Student: A loop cysteine, surrounded by lysines and arginines, stands out in this site on a bacterial MOSC domain-containing protein.

The target sequence is: MPRLAGITIFPFKSLAGVRVERRPLRSQGALSGDRTYALVDADGRYINGKRTAAVHLLRSTFSDDLRTIHLRTGETSRTFDLETERAELQSWCSDFFAQPLTLRVSPDGGFPDDTESPGPTLISTATLKAVARWFPGLPVDEVRRRFRANLEIDADEPFWEDRLLSRGEEPCRFSIGGVTLLGTTCSKRCVVPSRDSHTGEPWPGFQKEFLQRRQASLPAWAPPERFDHTYRLAVNTKVPESEWDKTLTVGDRLELL

The starting minibinder, 63 residues long, is: MTYAERRFREFYEKNKDKITEEEFEDFVEDALLIVDDFQEVLGDEDIALDFLIETSFGLGDDD

The two are predicted to dock like this:
Amino acid sequence: MPRLAGITIFPFKSLAGVRVERRPLRSQGALSGDRTYALVDADGRYINGKRTAAVHLLRSTFSDDLRTIHLRTGETSRTFDLETERAELQSWCSDFFAQPLTLRVSPDGGFPDDTESPGPTLISTATLKAVARWFPGLPVDEVRRRFRANLEIDADEPFWEDRLLSRGEEPCRFSIGGVTLLGTTCSKRCVVPSRDSHTGEPWPGFQKEFLQRRQASLPAWAPPERFDHTYRLAVNTKVPESEWDKTLTVGDRLELL
Amino acid sequence: MTYAERRFREFYEKNKDKITEEEFEDFVEDALLIVDDFQEVLGDEDIALDFLIETSFGLGDDD
């Protein structure tokens, strides 16, 4: 059985991740700190990489305690305290994206992409490597950045994690280090993974190549009903409320339940 | 208009509260150029049209 090889949280929706060695779960079953911050326009719509490539030009790093965020564009940079400088952060982002934006903060629920399965998303290292091989010149680290999974497991077989997808109405029950998770759907992908994570430049023909390679590589253990098409990668999860006070740690063993 | 263009406009009309006209027109211009490629890969025109809508307008799980 594979072990947890990496944990990444994305404190600010659409911005860069933070690799951590351990992370507690929180209410709604997400990793603590994951997608706590988001930007919305005047209509309440999220700013994200689908709507504007400019998101990829905005580099971000966080302090170790997640108290501050450093934002950098090619010419300018600034550090903001996420508790005391929210108005300044909001104004700076509004200027960068050239429209009025509101910073939203949700420490308890976050702003998950999939509200039906708001748990950490899971991928294997072997899957990242297989995808990288489909696109000559695309490093594994760039694939990892593009697909934005929370949990990386060290499984040796590409797409091993497709075992964790639900079948019919039954989620797949598994544990990592004694934390119970429920595997649900294979994450639908959009245009965002087809773009360079640092420049926003598209990889020509990415979606077509991915579809063809994923179709040809779909393992025997992948449930067919989860793949109406094969532009899907990584496992969405739910985490039962009984687990929301537990911690995931790199090195923890995955076990099917 | 073509069947593909009609399908895309029907989607837009149902989702005007989520998609601006500019976003839609940019999508349609690009999508019509590649529909046949995805129809070939996916084996069905309606599946290809649904795929193009889904990946462009955020029906996927990416941020």
């Amino acid at each position: 059985m594979p072990r947890l090889a990496g944990i990444t949280i994305f404190p600010f929706k659409s911005l860069a991740g933070v690799r951590v060695e351990r992370r507690p779960l929180r209410s709604q079953g997400a990793l603590s700190g994951d997608r706590t911050y988001a930007l919305v326009d005047a209509d309440g719509r999220y700013i994200n990489g689908k709507r504007t490539a400019a998101v990829h030009l905005l580099r971000s790093t966080f302090s170790d305690d997640l108290r501050t965020i450093h934002l950098r564009t090619g010419e300018t940079s600034r550090t903001f305290d996420l508790e005391t400088e929210r108005a300044e952060l909001q104004s700076w982002c509004s200027d960068f994206f050239a429209q009025p934006l509101t910073l939203r903060v949700s420490p308890d629920g976050g702003f998950p992409d999939d509200t039906e399965s708001p748990g950490p998303t899971l991928i294997s290292t072997a899957t990242l490597k297989a995808v990288a091989r489909w696109f000559p010149g695309l490093p594994v680290d760039e694939v990892r950045r593009r697909f934005r999974a929370n949990l990386e497991i060290d499984a040796d077989e590409p797409f091993w994690e497709d075992r964790l997808l639900s079948r019919g109405e039954e989620p797949c029950r598994f544990s990592i280090g004694g934390v119970t998770l429920l595997g649900t759907t294979c994450s639908k992908r959009c245009v965002v993974p087809s773009r360079d994570s640092h420049t926003g430049e598209p990889w020509p023909g990415f979606q077509k190549e991915f579809l063809q390679r994923r179709q040809a590589s779909l393992p025997a253990w992948a449930p067919p009903e989860r793949f109406d098409h094969t532009y899907r990668l990584a496992v969405n999860t739910k985490v039962p409320e009984s687990e929301w006070d537990k911690t995931l740690t790199v090195g923890d063993r995955l076990e099917l339940l | 208009m073509t069947y593909a263009e009609r399908r895309f406009r029907e989607f837009y009309e149902k989702n005007k509260d989520k998609i601006t006209e500019e976003e839609f027109e940019d999508f349609v211009e690009d999508a019509l150029l590649i529909v046949d490629d995805f129809q070939e890969v996916l084996g069905d025109e309606d599946i290809a049209l649904d795929f193009l809508i889904e990946t462009s307008f955020g029906l996927g799980d990416d941020d």

How does the binder meet that cysteine and its surroundings?

Tutor: The cysteine is target C190, and binder T55 and D62 rest against it. The binder's acidic tail reaches target K13, R35 and R148, while its second and third helices cover target K208 and L211. All the structures and effects on binding we discuss are computed estimates, untested by experiment.

Student: Is L42->F likely to strengthen binding?

Tutor: Yes, likely, and this variant becomes the working design. In binder helix 2, leucine lies against target L211. Phenylalanine keeps that contact and also reaches target H229, so the larger ring plausibly covers more of this patch.

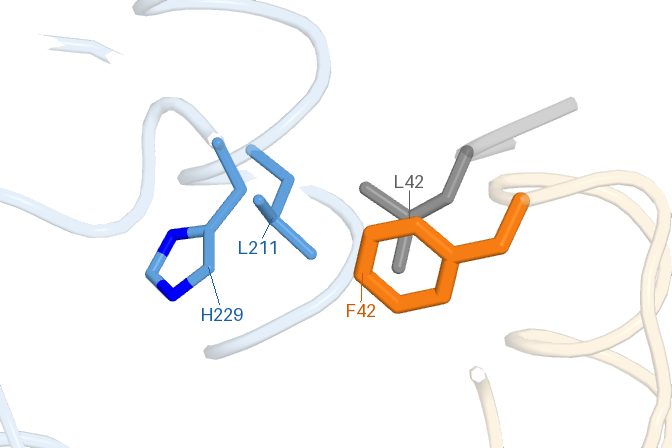
L42->F beside target L211 and H229, with the old side chain gray, the new one orange and target residues blue. Dashes in these pictures mark polar contacts in a single prediction; the text follows the consensus of the predictions, so the two can differ.

Student: Does I19->D give better affinity than the working design has?

Tutor: No, poorer predicted affinity, so I19 stays. This loop isoleucine only grazes target R45, and aspartate finds no lasting partner. Neighboring binder K18 loses its backbone hydrogen bond to R45, suggesting that isoleucine helps position the loop.

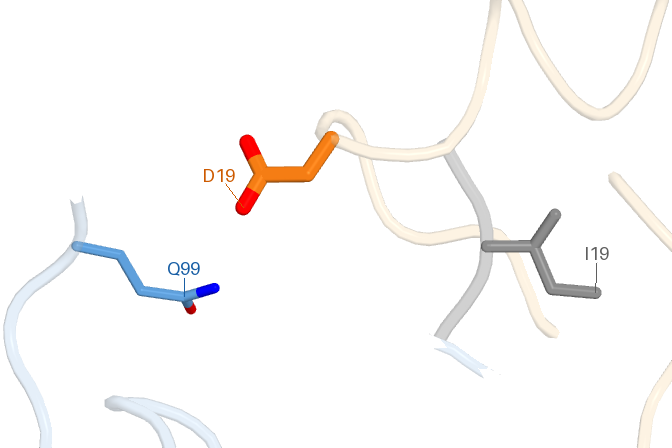
I19->D with target Q99, the old binder overlaid on the new pose.

Student: How does D30->E with F38->L compare with the working design?

Tutor: It probably outperforms it, and both helix 2 substitutions are kept. D30 has no stable contact, whereas the longer glutamate forms a salt bridge with target R195. Leucine only brushes target Q207, K208 and L211, where phenylalanine sits snugly. The bridge is an appealing explanation, but this step doesn't separate the substitutions.

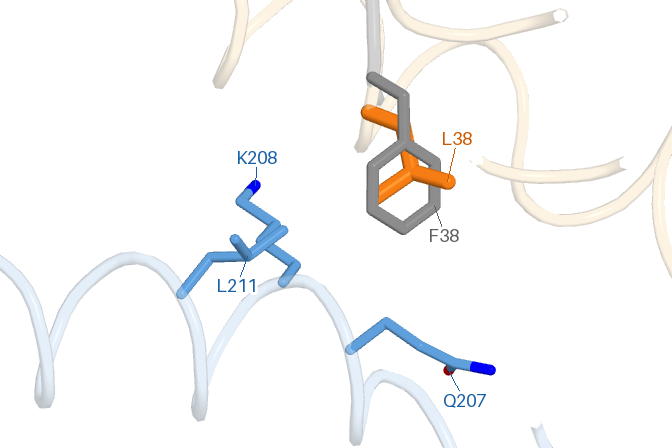
F38->L beside target Q207, K208 and L211.

Student: Does F57->W strengthen or weaken the complex?

Tutor: It is predicted to weaken it, so F57 remains. This helix 3 phenylalanine lightly touches target K50, and tryptophan makes no steady contact. The bulkier ring may fit poorly, though the contacts explain little.

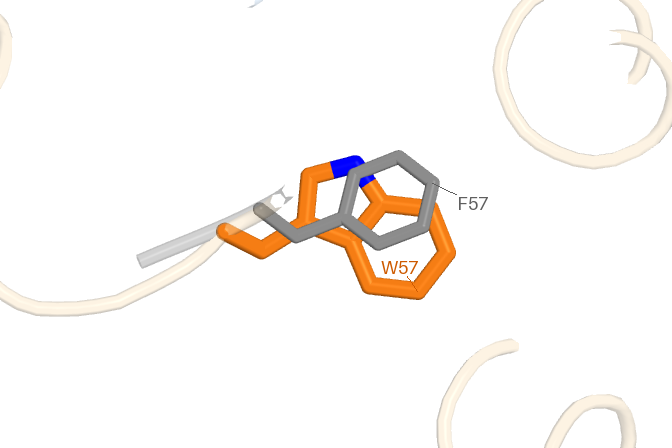
F57->W, with no target residue near enough to draw.

Student: Is binding lower or higher after I34->N?

Tutor: Higher, by prediction, and N34 joins the working design. This helix 2 position trades a faint contact with target Q207 for one with G205. Binder T55 gains a hydrogen bond to Q207, so the polar replacement may help indirectly. Binder D62 also settles against target D113, despite their like charges.

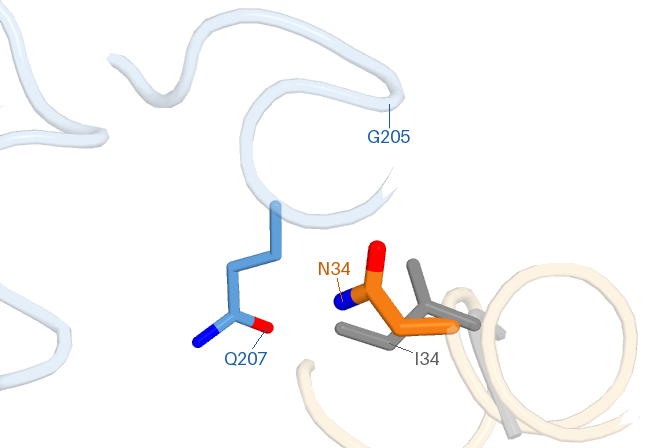
I34->N beside target G205 and Q207.

Student: Should I expect E23->P to leave binding intact, or change it?

Tutor: Expect a change for the worse, so E23 is retained. The glutamate forms salt bridges with target R45 and R51, which proline loses. Proline also lacks a backbone amide hydrogen and may disturb helix 2.

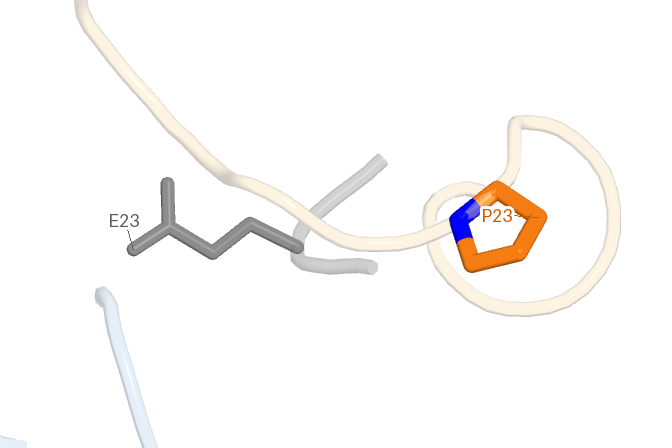
E23->P, the old binder overlaid on the new pose, with no target residue near enough to draw.

Student: Is E40->Q likely to strengthen binding?

Tutor: No, it is probably neutral, and E40 stays. In helix 2, its salt bridge with target K208 becomes a hydrogen bond. A neutral polar partner apparently serves about as well here.

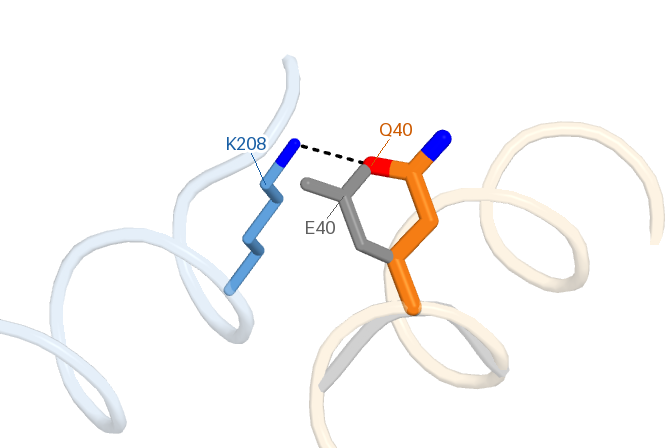
E40->Q beside target K208.

Student: Do D37->Y and G58->D together give better affinity?

Tutor: No, far poorer predicted affinity, and neither is kept. In helix 2, tyrosine gives up aspartate's salt bridge with target K208 and lies across K208, L211 and Q212. In the tail, G58's backbone hydrogen bond to target K50 disappears, while the new aspartate leans on K50 and bonds to target N48. The binder shifts, losing links from its K18 to target R45 and its E23 to target R51. Added bulk at either position could be responsible.

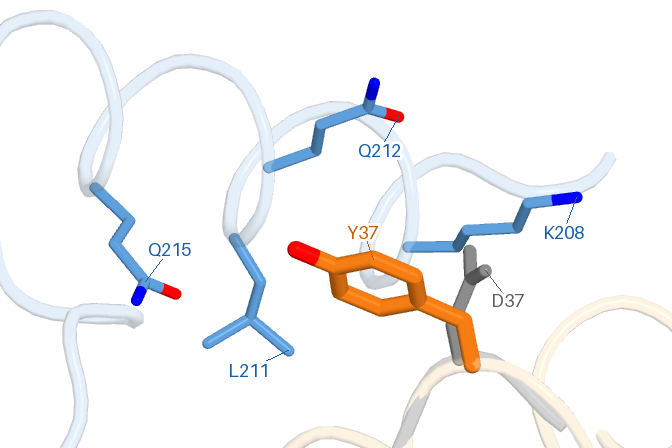
D37->Y beside target K208, L211, Q212 and Q215, the old binder overlaid on the new pose.

Student: How does E40->Q fare when combined with D61->F?

Tutor: The pair probably matches the working design, which stays unchanged. Q40 again hydrogen-bonds to target K208. In the tail, D61 rests on target Y46, while phenylalanine has no lasting contact. With the tail arranged this way, D61 seems to contribute little.

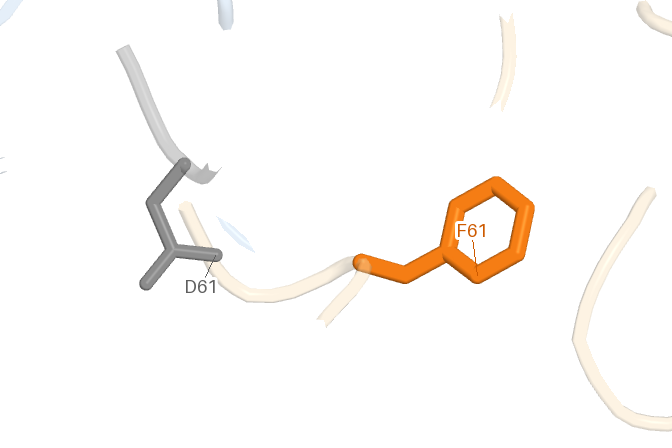
D61->F, the old binder overlaid on the new pose, with no target residue near enough to draw.

Student: Do D37->E, L59->P and D63->A strengthen or weaken the complex?

Tutor: They strengthen it in the model, and all are carried forward. E37 still touches target K208, though neither it nor binder E40 now forms a salt bridge there. P59 skims target K50, where leucine has no steady contact. D63 lies against target C190 and near negatively charged D113. Alanine instead nestles against target K13 and S14, with backbone hydrogen bonds to S14 and R148, and binder D61 gains a salt bridge with K13. Less repulsion may let the tail seat better, but no substitution can take sole credit.

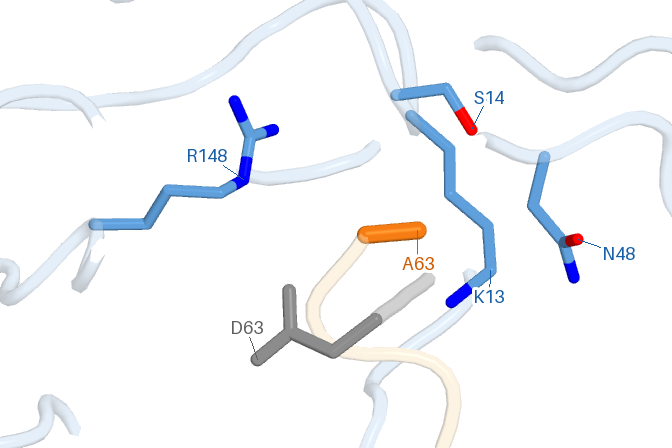
D63->A beside target K13, S14, N48 and R148, the old binder overlaid on the new pose.

Student: Is binding lower or higher after I19->K, E30->F and F51->V?

Tutor: It is predicted to be far lower, so all are dropped. No reliable pose emerges, leaving only the old contacts to consider. Binder I19 sits by target R45, where lysine could be repelled, and E30 pairs with target R195. F51, in helix 3, fits against target Q207, L211, H229 and Y231, a surface valine may be too small to cover. Which loss matters most is unresolved.

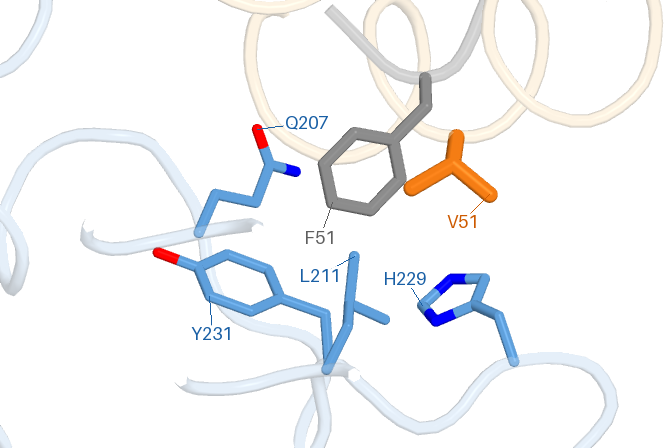
F51->V with target Q207, L211, H229 and Y231.

Student: Should I expect T55->Q, S56->Y and D61->N to leave binding intact?

Tutor: Expect it to worsen, so none is adopted. In helix 3, Q55 keeps threonine's contacts and adds hydrogen bonds to the backbone of target R189 and V191, while Y56 presses closer to V191 than serine does. However, N61 exchanges aspartate's links to target K13, N48 and D113 for contact with C190, and binder G60 and A63 lose contacts too. The tail's losses may outweigh the helix's gains.

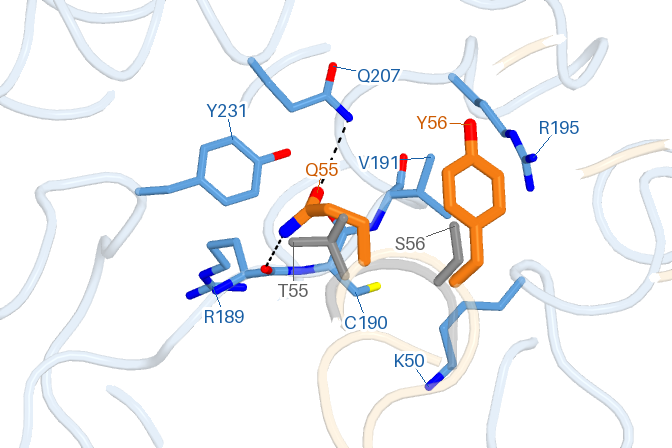
T55->Q and S56->Y among target residues including R189, C190, V191 and Y231.

Student: Is E30->Q likely to strengthen binding?

Tutor: No, it probably makes little difference, and E30 stays. Glutamine loses the salt bridge with target R195 and only brushes P202. That cautions against crediting this bridge for the earlier gain from D30->E with F38->L.

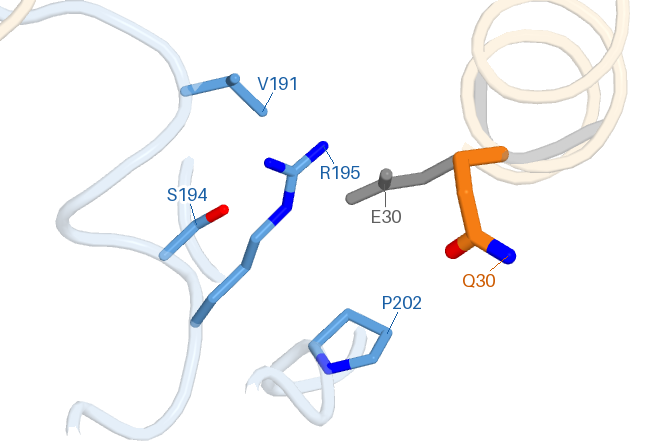
E30->Q beside target V191, S194, R195 and P202.

Student: Does V41->D give better affinity than the working design has?

Tutor: No, the expected affinity is far poorer, so V41 is retained. This helix 2 valine sits against target K208, L211 and Q212. Aspartate gains a salt bridge with K208 and a hydrogen bond to Q212, but loses L211, and binder L38 parts from target Q207. The new bonds probably cannot repay the cost of stripping water from a charge and losing nonpolar contact.

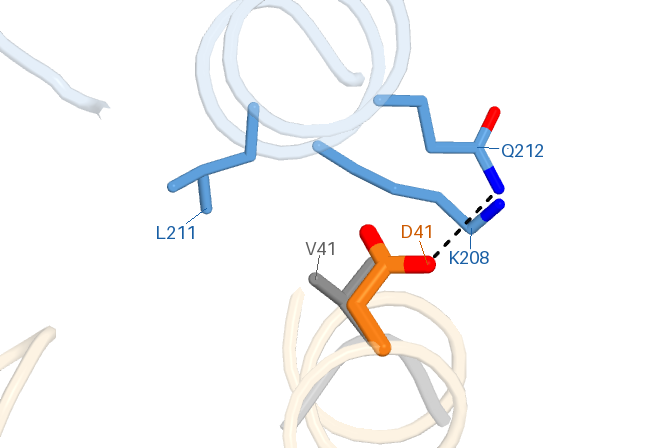
V41->D beside target K208, L211 and Q212.

Student: How does S56->K with D62->F compare with the working design?

Tutor: It probably underperforms it, and neither is kept. K56 bonds to the backbone of target K50 and touches V191, but brings positive charge near target R195. In the tail, D62 has a salt bridge with target R189 and hydrogen bonds with D113, R148 and C190. Phenylalanine merely rests on C190, and binder A63 loses its backbone bond to target S14. Repulsion and a loosened tail could both contribute.

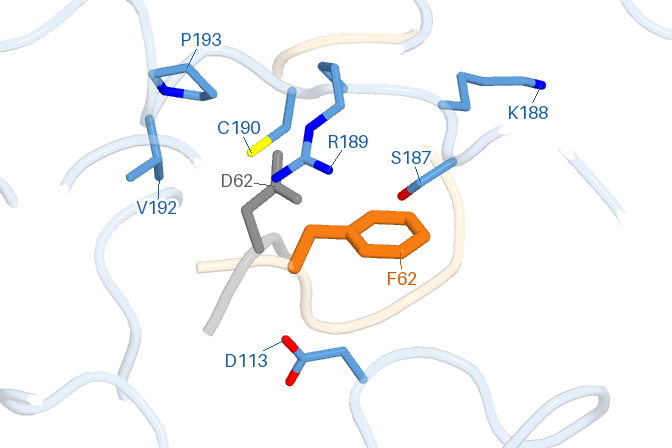
D62->F among target residues including D113, R189, C190 and P193.

Student: Do E37->W and D61->G strengthen or weaken the complex?

Tutor: They are predicted to weaken it greatly, so both are discarded. Tryptophan keeps contact with target K208 and adds Q212. Glycine retains a backbone bond to target D113 but loses K13 and N48. The binder shifts, breaking salt bridges from its E23 to target R51 and its E30 to target R195. This echoes the step containing D37->Y and casts suspicion on large rings at 37, though neither appears alone.

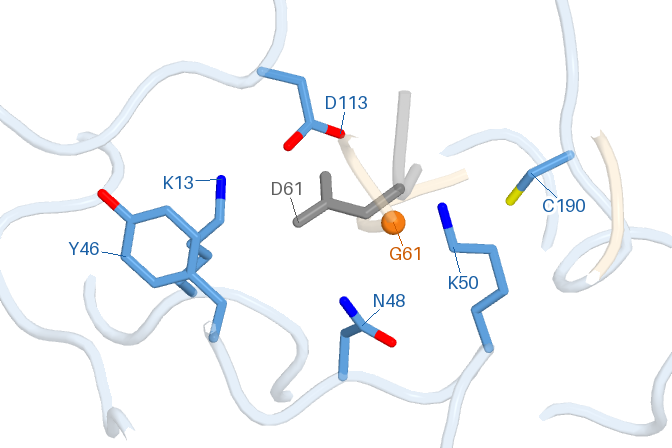
D61->G among target residues including K13, N48 and D113, the old binder overlaid on the new pose.

Student: Which design comes out best overall?

Tutor: The one carrying D30->E, I34->N, D37->E, F38->L, L42->F, L59->P and D63->A. It is predicted to bind far better than the start, with a confidently modeled interface.

Its sequence is: MTYAERRFREFYEKNKDKITEEEFEDFVEEALLNVDELQEVFGDEDIALDFLIETSFGPGDDA

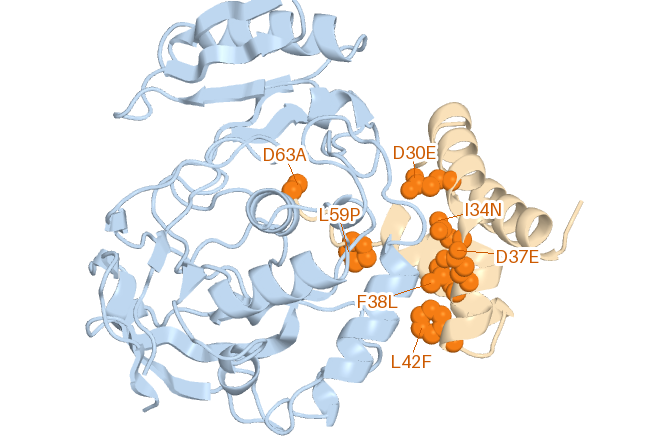
The final complex, with the target pale blue, the binder pale orange and side chains that differ from the start as orange spheres.

Student: So what does this target want from a binder?

Tutor: The predictions favor nonpolar side chains over the target helix bearing Q207, K208 and L211, supplied by binder L38, V41, F42 and F51. The clearest evidence is for valine over aspartate at 41 and phenylalanine over leucine at 42. Nearby, they prefer asparagine to isoleucine at 34.

They also favor glutamate at binder 23, facing target R45 and R51, and isoleucine over aspartate at 19. The charges at binder 30 and 40 each seem dispensable, since glutamine does about as well.

Around target C190, the favored arrangement has binder T55 against the cysteine, acidic D61 and D62 paired with target K13 and R189, and a small alanine at the end, with binder G58 and G60 offering backbone bonds to target K50. Those preferences come from combined substitutions and are less certain.

The predictions argue against aspartate at 19 or 41, proline at 23, tryptophan at 57 and, more tentatively, large aromatics at 37. They also discourage gaining a local contact at the expense of the hydrophobic patch or the seating of the tail.